Engineer: What surface does the binder cover on our target, a bacterial thioredoxin-dependent peroxiredoxin? These are the sequences.

Target: MSAIGTPAPEFTLTTKDGGTRSLAEYRGAPLVIVFFPFAFSPVCTDELCHLQDHTDTFEQFGASVVCISADSHYCLDAFARQESYDFELLSDRWPQAEVSRAYGVFDEREGCSLRHTVTVDAEGVIRDVSRAEMTEPREWDRLHDVLADLTRS

Starting binder: MSKKELLKELREIMFIASRILDGDFDLEKAKELLEKAEKYKEKYDKSSERVWELAKEVEEKVAEGDKEEYIKKAKELLDELVEEVEKIKNQ

Co-folded model of the target and the binder:
Amino acid sequence: MSAIGTPAPEFTLTTKDGGTRSLAEYRGAPLVIVFFPFAFSPVCTDELCHLQDHTDTFEQFGASVVCISADSHYCLDAFARQESYDFELLSDRWPQAEVSRAYGVFDEREGCSLRHTVTVDAEGVIRDVSRAEMTEPREWDRLHDVLADLTRS
Amino acid sequence: MSKKELLKELREIMFIASRILDGDFDLEKAKELLEKAEKYKEKYDKSSERVWELAKEVEEKVAEGDKEEYIKKAKELLDELVEEVEKIKNQ
Repeated sequence: MSAIGTPAPEFTLTTKDGGTRSLAEYRGAPLVIVFFPFAFSPVCTDELCHLQDHTDTFEQFGASVVCISADSHYCLDAFARQESYDFELLSDRWPQAEVSRAYGVFDEREGCSLRHTVTVDAEGVIRDVSRAEMTEPREWDRLHDVLADLTRS
Repeated sequence: MSKKELLKELREIMFIASRILDGDFDLEKAKELLEKAEKYKEKYDKSSERVWELAKEVEEKVAEGDKEEYIKKAKELLDELVEEVEKIKNQ
């Protein structure tokens, strides 16, 4: 589990289109990283739909959102198209979910990323970590307060 | 059957297809895929034929142990399922 107040582990991951995206590209604004187990599972689908419903919250604070799983980018592309997600989906499948492992959220037994939400500030430092379900209204109130605090200054 | 229930069934099929595409699976999952595609076909007759045909091909290629082919067919099935979901959403 990544520790609050420490630098977020770096990454360069495959986008759903087969390109790349790195953590450094998000410097200058808050970043919310949502790790999730499997594309198309009922639980993950419901949670990411709630995330999509709250995109105004991220826009309000100029924050970016990425969702990371160990699915192939082919699976993530189909998932995003089916649900019409606007946020970025990144594949941690190669070489062996090393980013999920660096963040301490990889489940060796199930072979997937555990559901965690990690909030990173404009300087790349972890400021919040949550395991709460994104279907819970209190989680959105809490995340709003985190982002407000990060952008007040 | 409601639109919501049809979409739920399609998503279940997509989940299994995605596990096959990523190589996380066995013949039992391929048989489950075909069974779910058959049940979907029974409930919604106009659009399910292609989904069922592709699910059958996936199951056949898995049974043959032809990994390159069943991954290819699973990708084709997943693409078809995305189109099927779009058709249902637009009704």

Analyst: The binder's first and fourth helices lie across a patch of loops and helix. Target F38, F40, Y74, C75 and A78 offer nonpolar surface, bordered by polar D71, S72, R81, Q82, E83 and R93. Every structure here is a model, so each effect on binding is predicted, not measured.

Engineer: The first candidate combines F15Y and D22L, written F15->Y and D22->L, in helix 1. What do the original residues touch?

Analyst: Binder F15 rests against target F38, F40 and S41. Binder D22 hydrogen-bonds to target S72 and, through its backbone, R93, although it sits near the like charge of target D71. The pair brings a large predicted loss, with no reliable bound arrangement. Either the added hydroxyl or the lost carboxylate could be responsible.

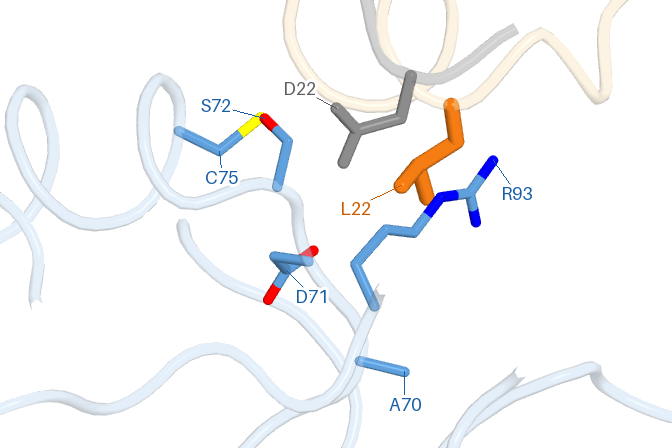
D22->L near target D71, S72 and R93, with the old side chain gray, the new one orange and target residues blue. Each close-up shows one of several predicted models, with close polar atoms joined by dashes; the text counts only contacts that most of the models share.

Engineer: What about D22->V alone?

Analyst: This replaces the aspartate bonded to target S72. Computed binding goes down. Valine touches target D71, S72 and R93 and keeps the backbone bond, but loses the hydrogen bonds to S72. Those apparently outweigh both the relief from charge repulsion and new helix 4 contacts with target Y74.

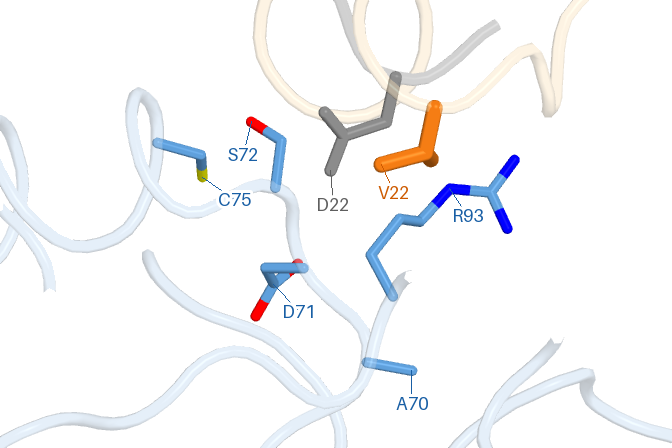
D22->V beside target D71, S72 and R93.

Engineer: And V85->I, in helix 4?

Analyst: Binder V85 leans on target Q82. The candidate underperforms in silico. Isoleucine touches the same residue, so the contacts don't explain the difference.

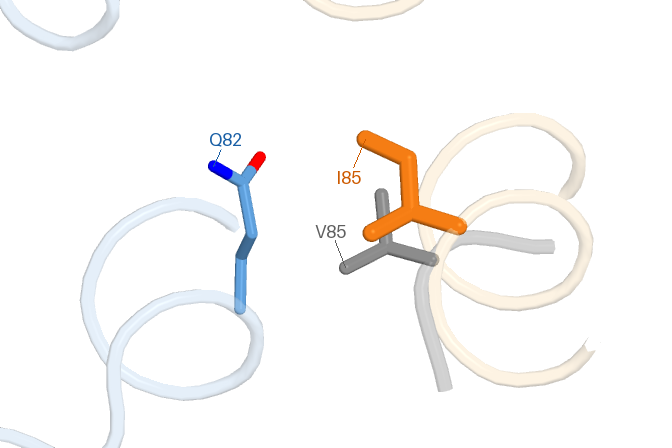
V85->I next to target Q82.

Engineer: How does L21->R fare?

Analyst: Binder L21, in helix 1, sits against target C75. Arginine ranks far worse, and the model cannot place the binder with confidence. A long, charged side chain probably suits this nonpolar spot poorly.

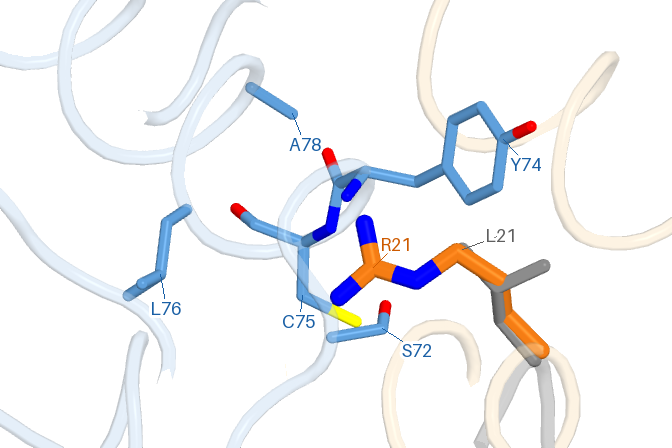
L21->R overlaid on the earlier design's pose, near target Y74, C75 and A78.

Engineer: What happens with V82->N?

Analyst: Binder V82, in helix 4, contacts target A78 and R81. The result is a predicted loss. Asparagine hydrogen-bonds to the backbone of target A78 but gives up valine's packing, and binder V85 loses target Q82. Small nonpolar contact seems worth more here than that bond or the contacts helix 1 picks up.

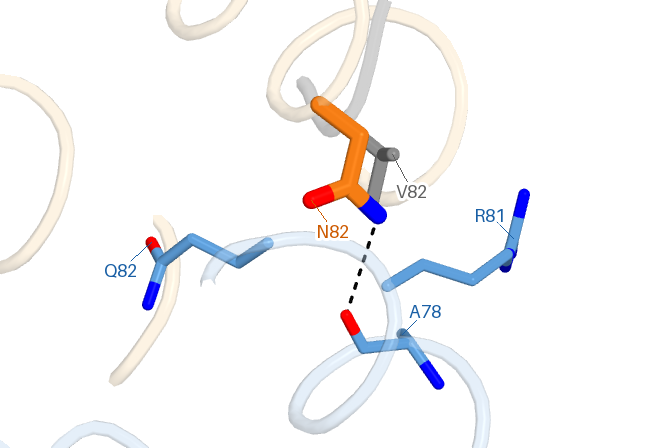
V82->N among target A78, R81 and Q82.

Engineer: Suppose M14->H and D79->E come together.

Analyst: Binder M14, in helix 1, lies against target F40 and Q82, while binder D79, in helix 4, forms a salt bridge with target R81. Computed binding goes down sharply, and no trustworthy complex emerges. A rigid ring might fit badly, or a longer acid might misplace the bridge; the pair can't tell us which.

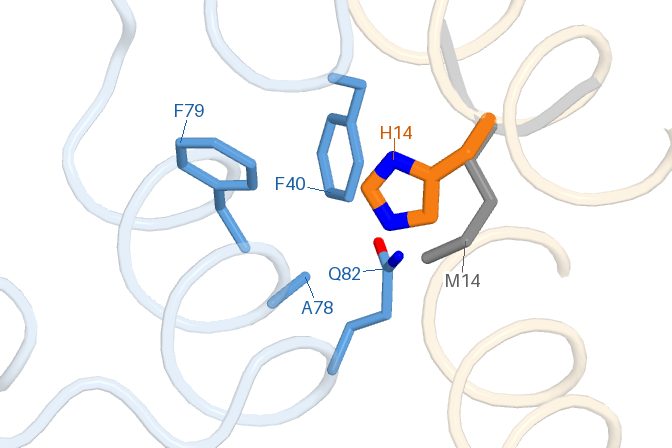
M14->H overlaid on the earlier design's pose, near target F40, A78 and Q82.

Engineer: Does L78->I matter, given that they are isomers?

Analyst: Binder L78 reaches from helix 4 to target F40. Isoleucine ranks worse. It loses F40 and only grazes target A78, suggesting that branching nearer the backbone gives the wrong shape to reach the ring.

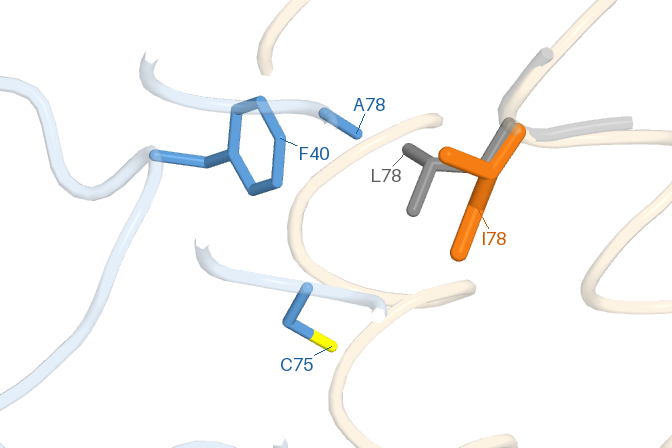
L78->I with target F40, C75 and A78.

Engineer: What does M14->Q do?

Analyst: It replaces the methionine touching target F40 and Q82. This is a predicted gain, and the candidate becomes the baseline. Glutamine keeps the F40 contact and hydrogen-bonds to target Q82, which binder V82 now touches too. Its flexible stem and amide tip seem to suit a boundary between nonpolar and polar surface.

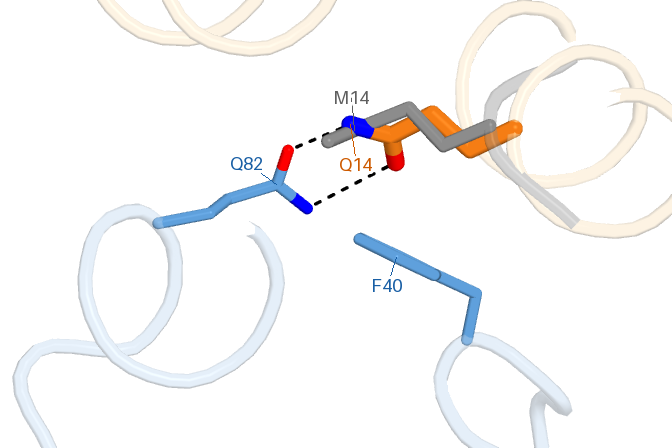
M14->Q beside target F40 and Q82.

Engineer: From that baseline, what about L21->E?

Analyst: Binder L21 here contacts both target Y74 and C75. The candidate underperforms badly in silico, with no dependable docking. Both charges have now fared poorly, which suggests a cost to burying either one here.

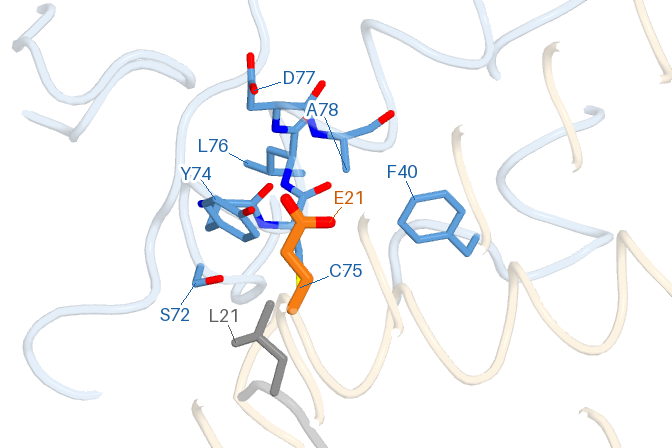
L21->E overlaid on the earlier design's pose, near target Y74, C75 and A78.

Engineer: And V82->Q on the binder?

Analyst: That valine now nestles against target A78 and Q82. The predicted loss is large. Glutamine touches target A78 and bonds to its backbone, but binder L78 loses target F40. As with asparagine, an amide seems to disturb neighboring packing, perhaps more so when it is longer.

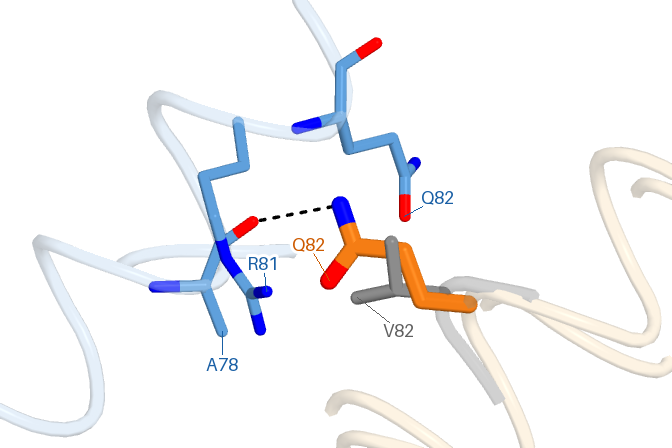
Binder V82->Q among target A78, R81 and Q82.

Engineer: How about F15->N?

Analyst: Binder F15 covers target F38, F40 and S41. Computed binding goes down steeply, and the binder's placement becomes uncertain. A small polar side chain presumably cannot replace the ring's contact with this aromatic loop.

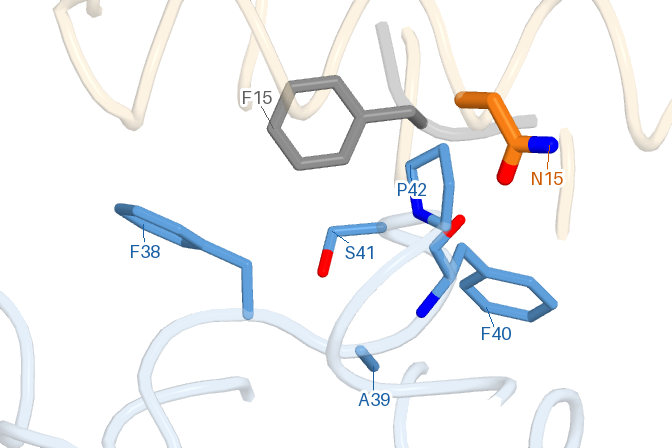
F15->N at the target loop holding F38, F40 and S41.

Engineer: What comes of R11->Q, in helix 1?

Analyst: Binder R11 starts out salt-bridged to target E83, but in this baseline it only brushes target F40, Q82 and E83. Glutamine outperforms it in silico and joins the baseline. It settles against target P42 and hydrogen-bonds to target T45, although binder S18 loses target F40. The shorter, neutral side chain appears to find a steadier seat.

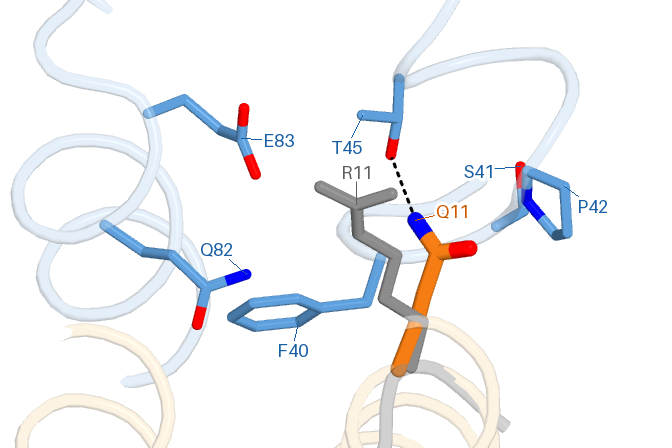
R11->Q near target F40, P42, T45 and E83.

Engineer: What about Y70->W?

Analyst: Binder Y70, in helix 4, has no lasting contact with the target. The candidate ranks about the same, so the baseline stays. Tryptophan makes no lasting contact either, which probably explains the indifference.

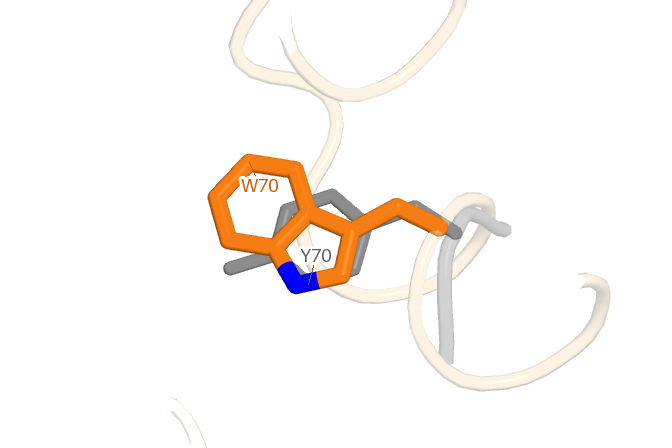
Y70->W, with no target residue close enough to draw.

Engineer: And L21->F?

Analyst: In this baseline, binder L21 touches target C75. Phenylalanine gives a predicted loss, though milder than either charged residue. It contacts target Y74 as well as C75, so touching more is not enough. The site seems to prefer leucine's size and shape as well as its nonpolar character.

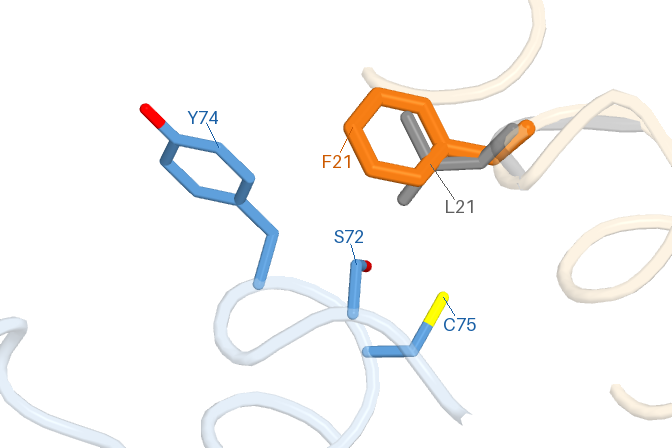
L21->F beside target S72, Y74 and C75.

Engineer: What if Q14->M restores the original residue?

Analyst: Binder Q14 touches target F40 and hydrogen-bonds to target Q82. Computed binding goes down. Methionine contacts both without the hydrogen bond, and binder Q11 loses target P42, while binder S18 regains F40. This supports the inference that the amide is useful.

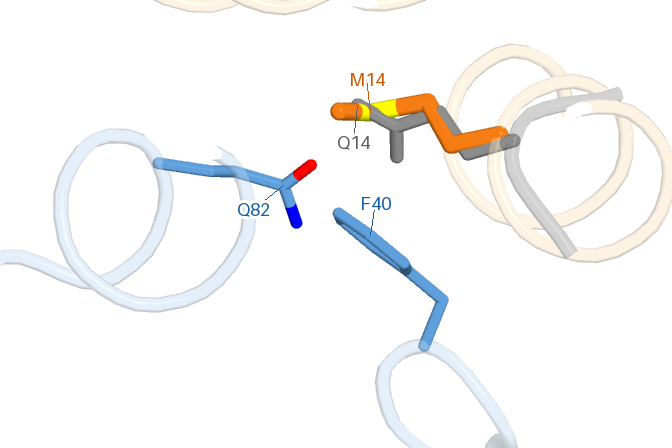
Q14->M beside target F40 and Q82.

Engineer: How do L6->E and E86->K do together?

Analyst: Neither binder L6, in helix 1, nor binder E86, in helix 4, holds a steady contact with the target. The pair ranks better and is carried forward. Binder E6 stays off the interface, K86 lies against target Q82, and binder K89 forms a salt bridge with target E83. Swapping acid for base may suit that acidic edge, but neither substitution can be credited alone.

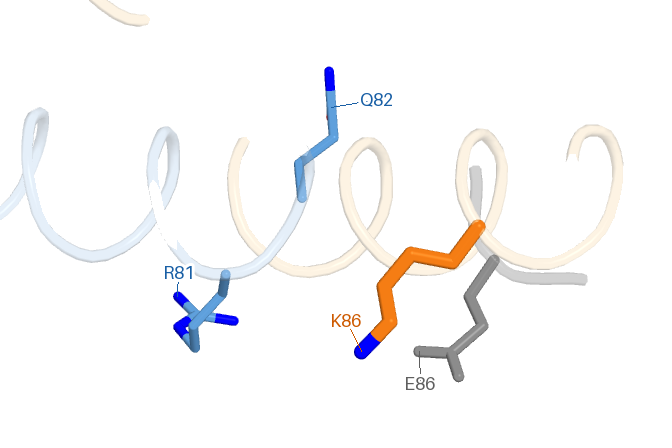
E86->K near target R81 and Q82.

Engineer: What about Q11->R with K73->R?

Analyst: Binder Q11 contacts target P42 and T45, whereas binder K73, in helix 4, has no persistent partner on the target. The candidate underperforms in silico. R11 bridges to target E83 but gives up P42 and T45, and R73 remains unengaged. Position 11 is the likelier cause, given the earlier comparison, though this pair doesn't isolate it.

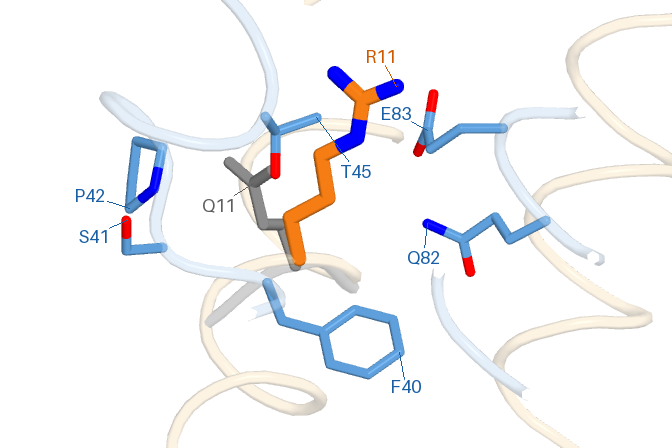
Q11->R near target P42, T45 and E83.

Engineer: And Q11->E?

Analyst: It changes the amide that sits by target P42 and bonds to T45. The outcome is a predicted loss. Glutamate loses both contacts and merely skims target F40. Since the two side chains are similar in size, the added charge or missing hydrogen-bond donor probably matters.

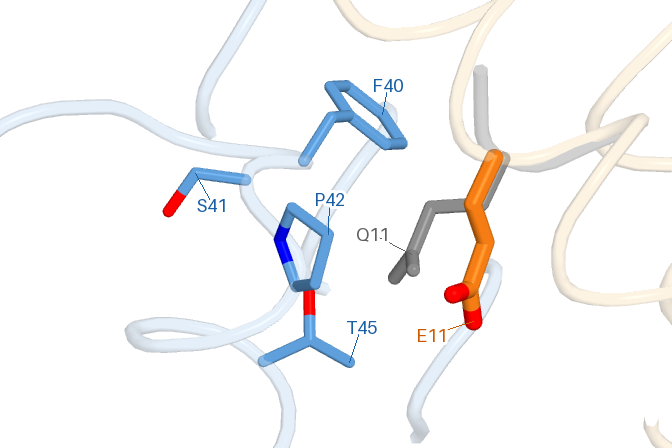
Q11->E near target F40, P42 and T45.

Engineer: Which design comes out best overall?

Analyst: The baseline carrying L6->E, R11->Q, M14->Q and E86->K. It ranks far better than the start in predicted binding, and its modeled interface is confident.

Final binder: MSKKEELKELQEIQFIASRILDGDFDLEKAKELLEKAEKYKEKYDKSSERVWELAKEVEEKVAEGDKEEYIKKAKELLDELVEEVKKIKNQ

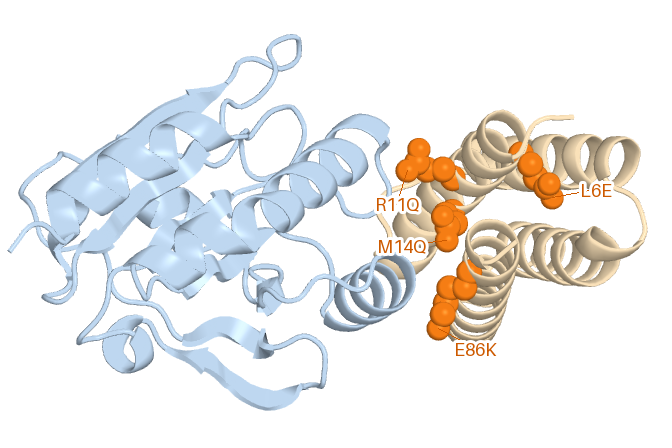
The final complex, with the target pale blue, the binder pale orange and side chains that differ from the start as orange spheres.

Engineer: So what does this target want from a binder?

Analyst: The predictions favor a closely fitted nonpolar center: binder F15 against target F38 and S41, L21 against target Y74 and C75, L78 against target F40, C75 and A78, and valines at binder 82 and 85 against target Q82, the former also touching A78.

Around it they favor well-placed polar groups. Neutral glutamines at binder 11 and 14 bond to target T45 and Q82, and binder D22 bonds to target S72. The final model also pairs binder R19, D79 and K89 with target D71, R81 and E83, respectively, though those bridges are not tested individually. Binder K86 belongs to a favorable pair of substitutions.

They disfavor charge at binder 11 or 21, a phenyl ring at 21, amides at 15 or 82, valine at 22, and even the conservative move to isoleucine at 78 or 85.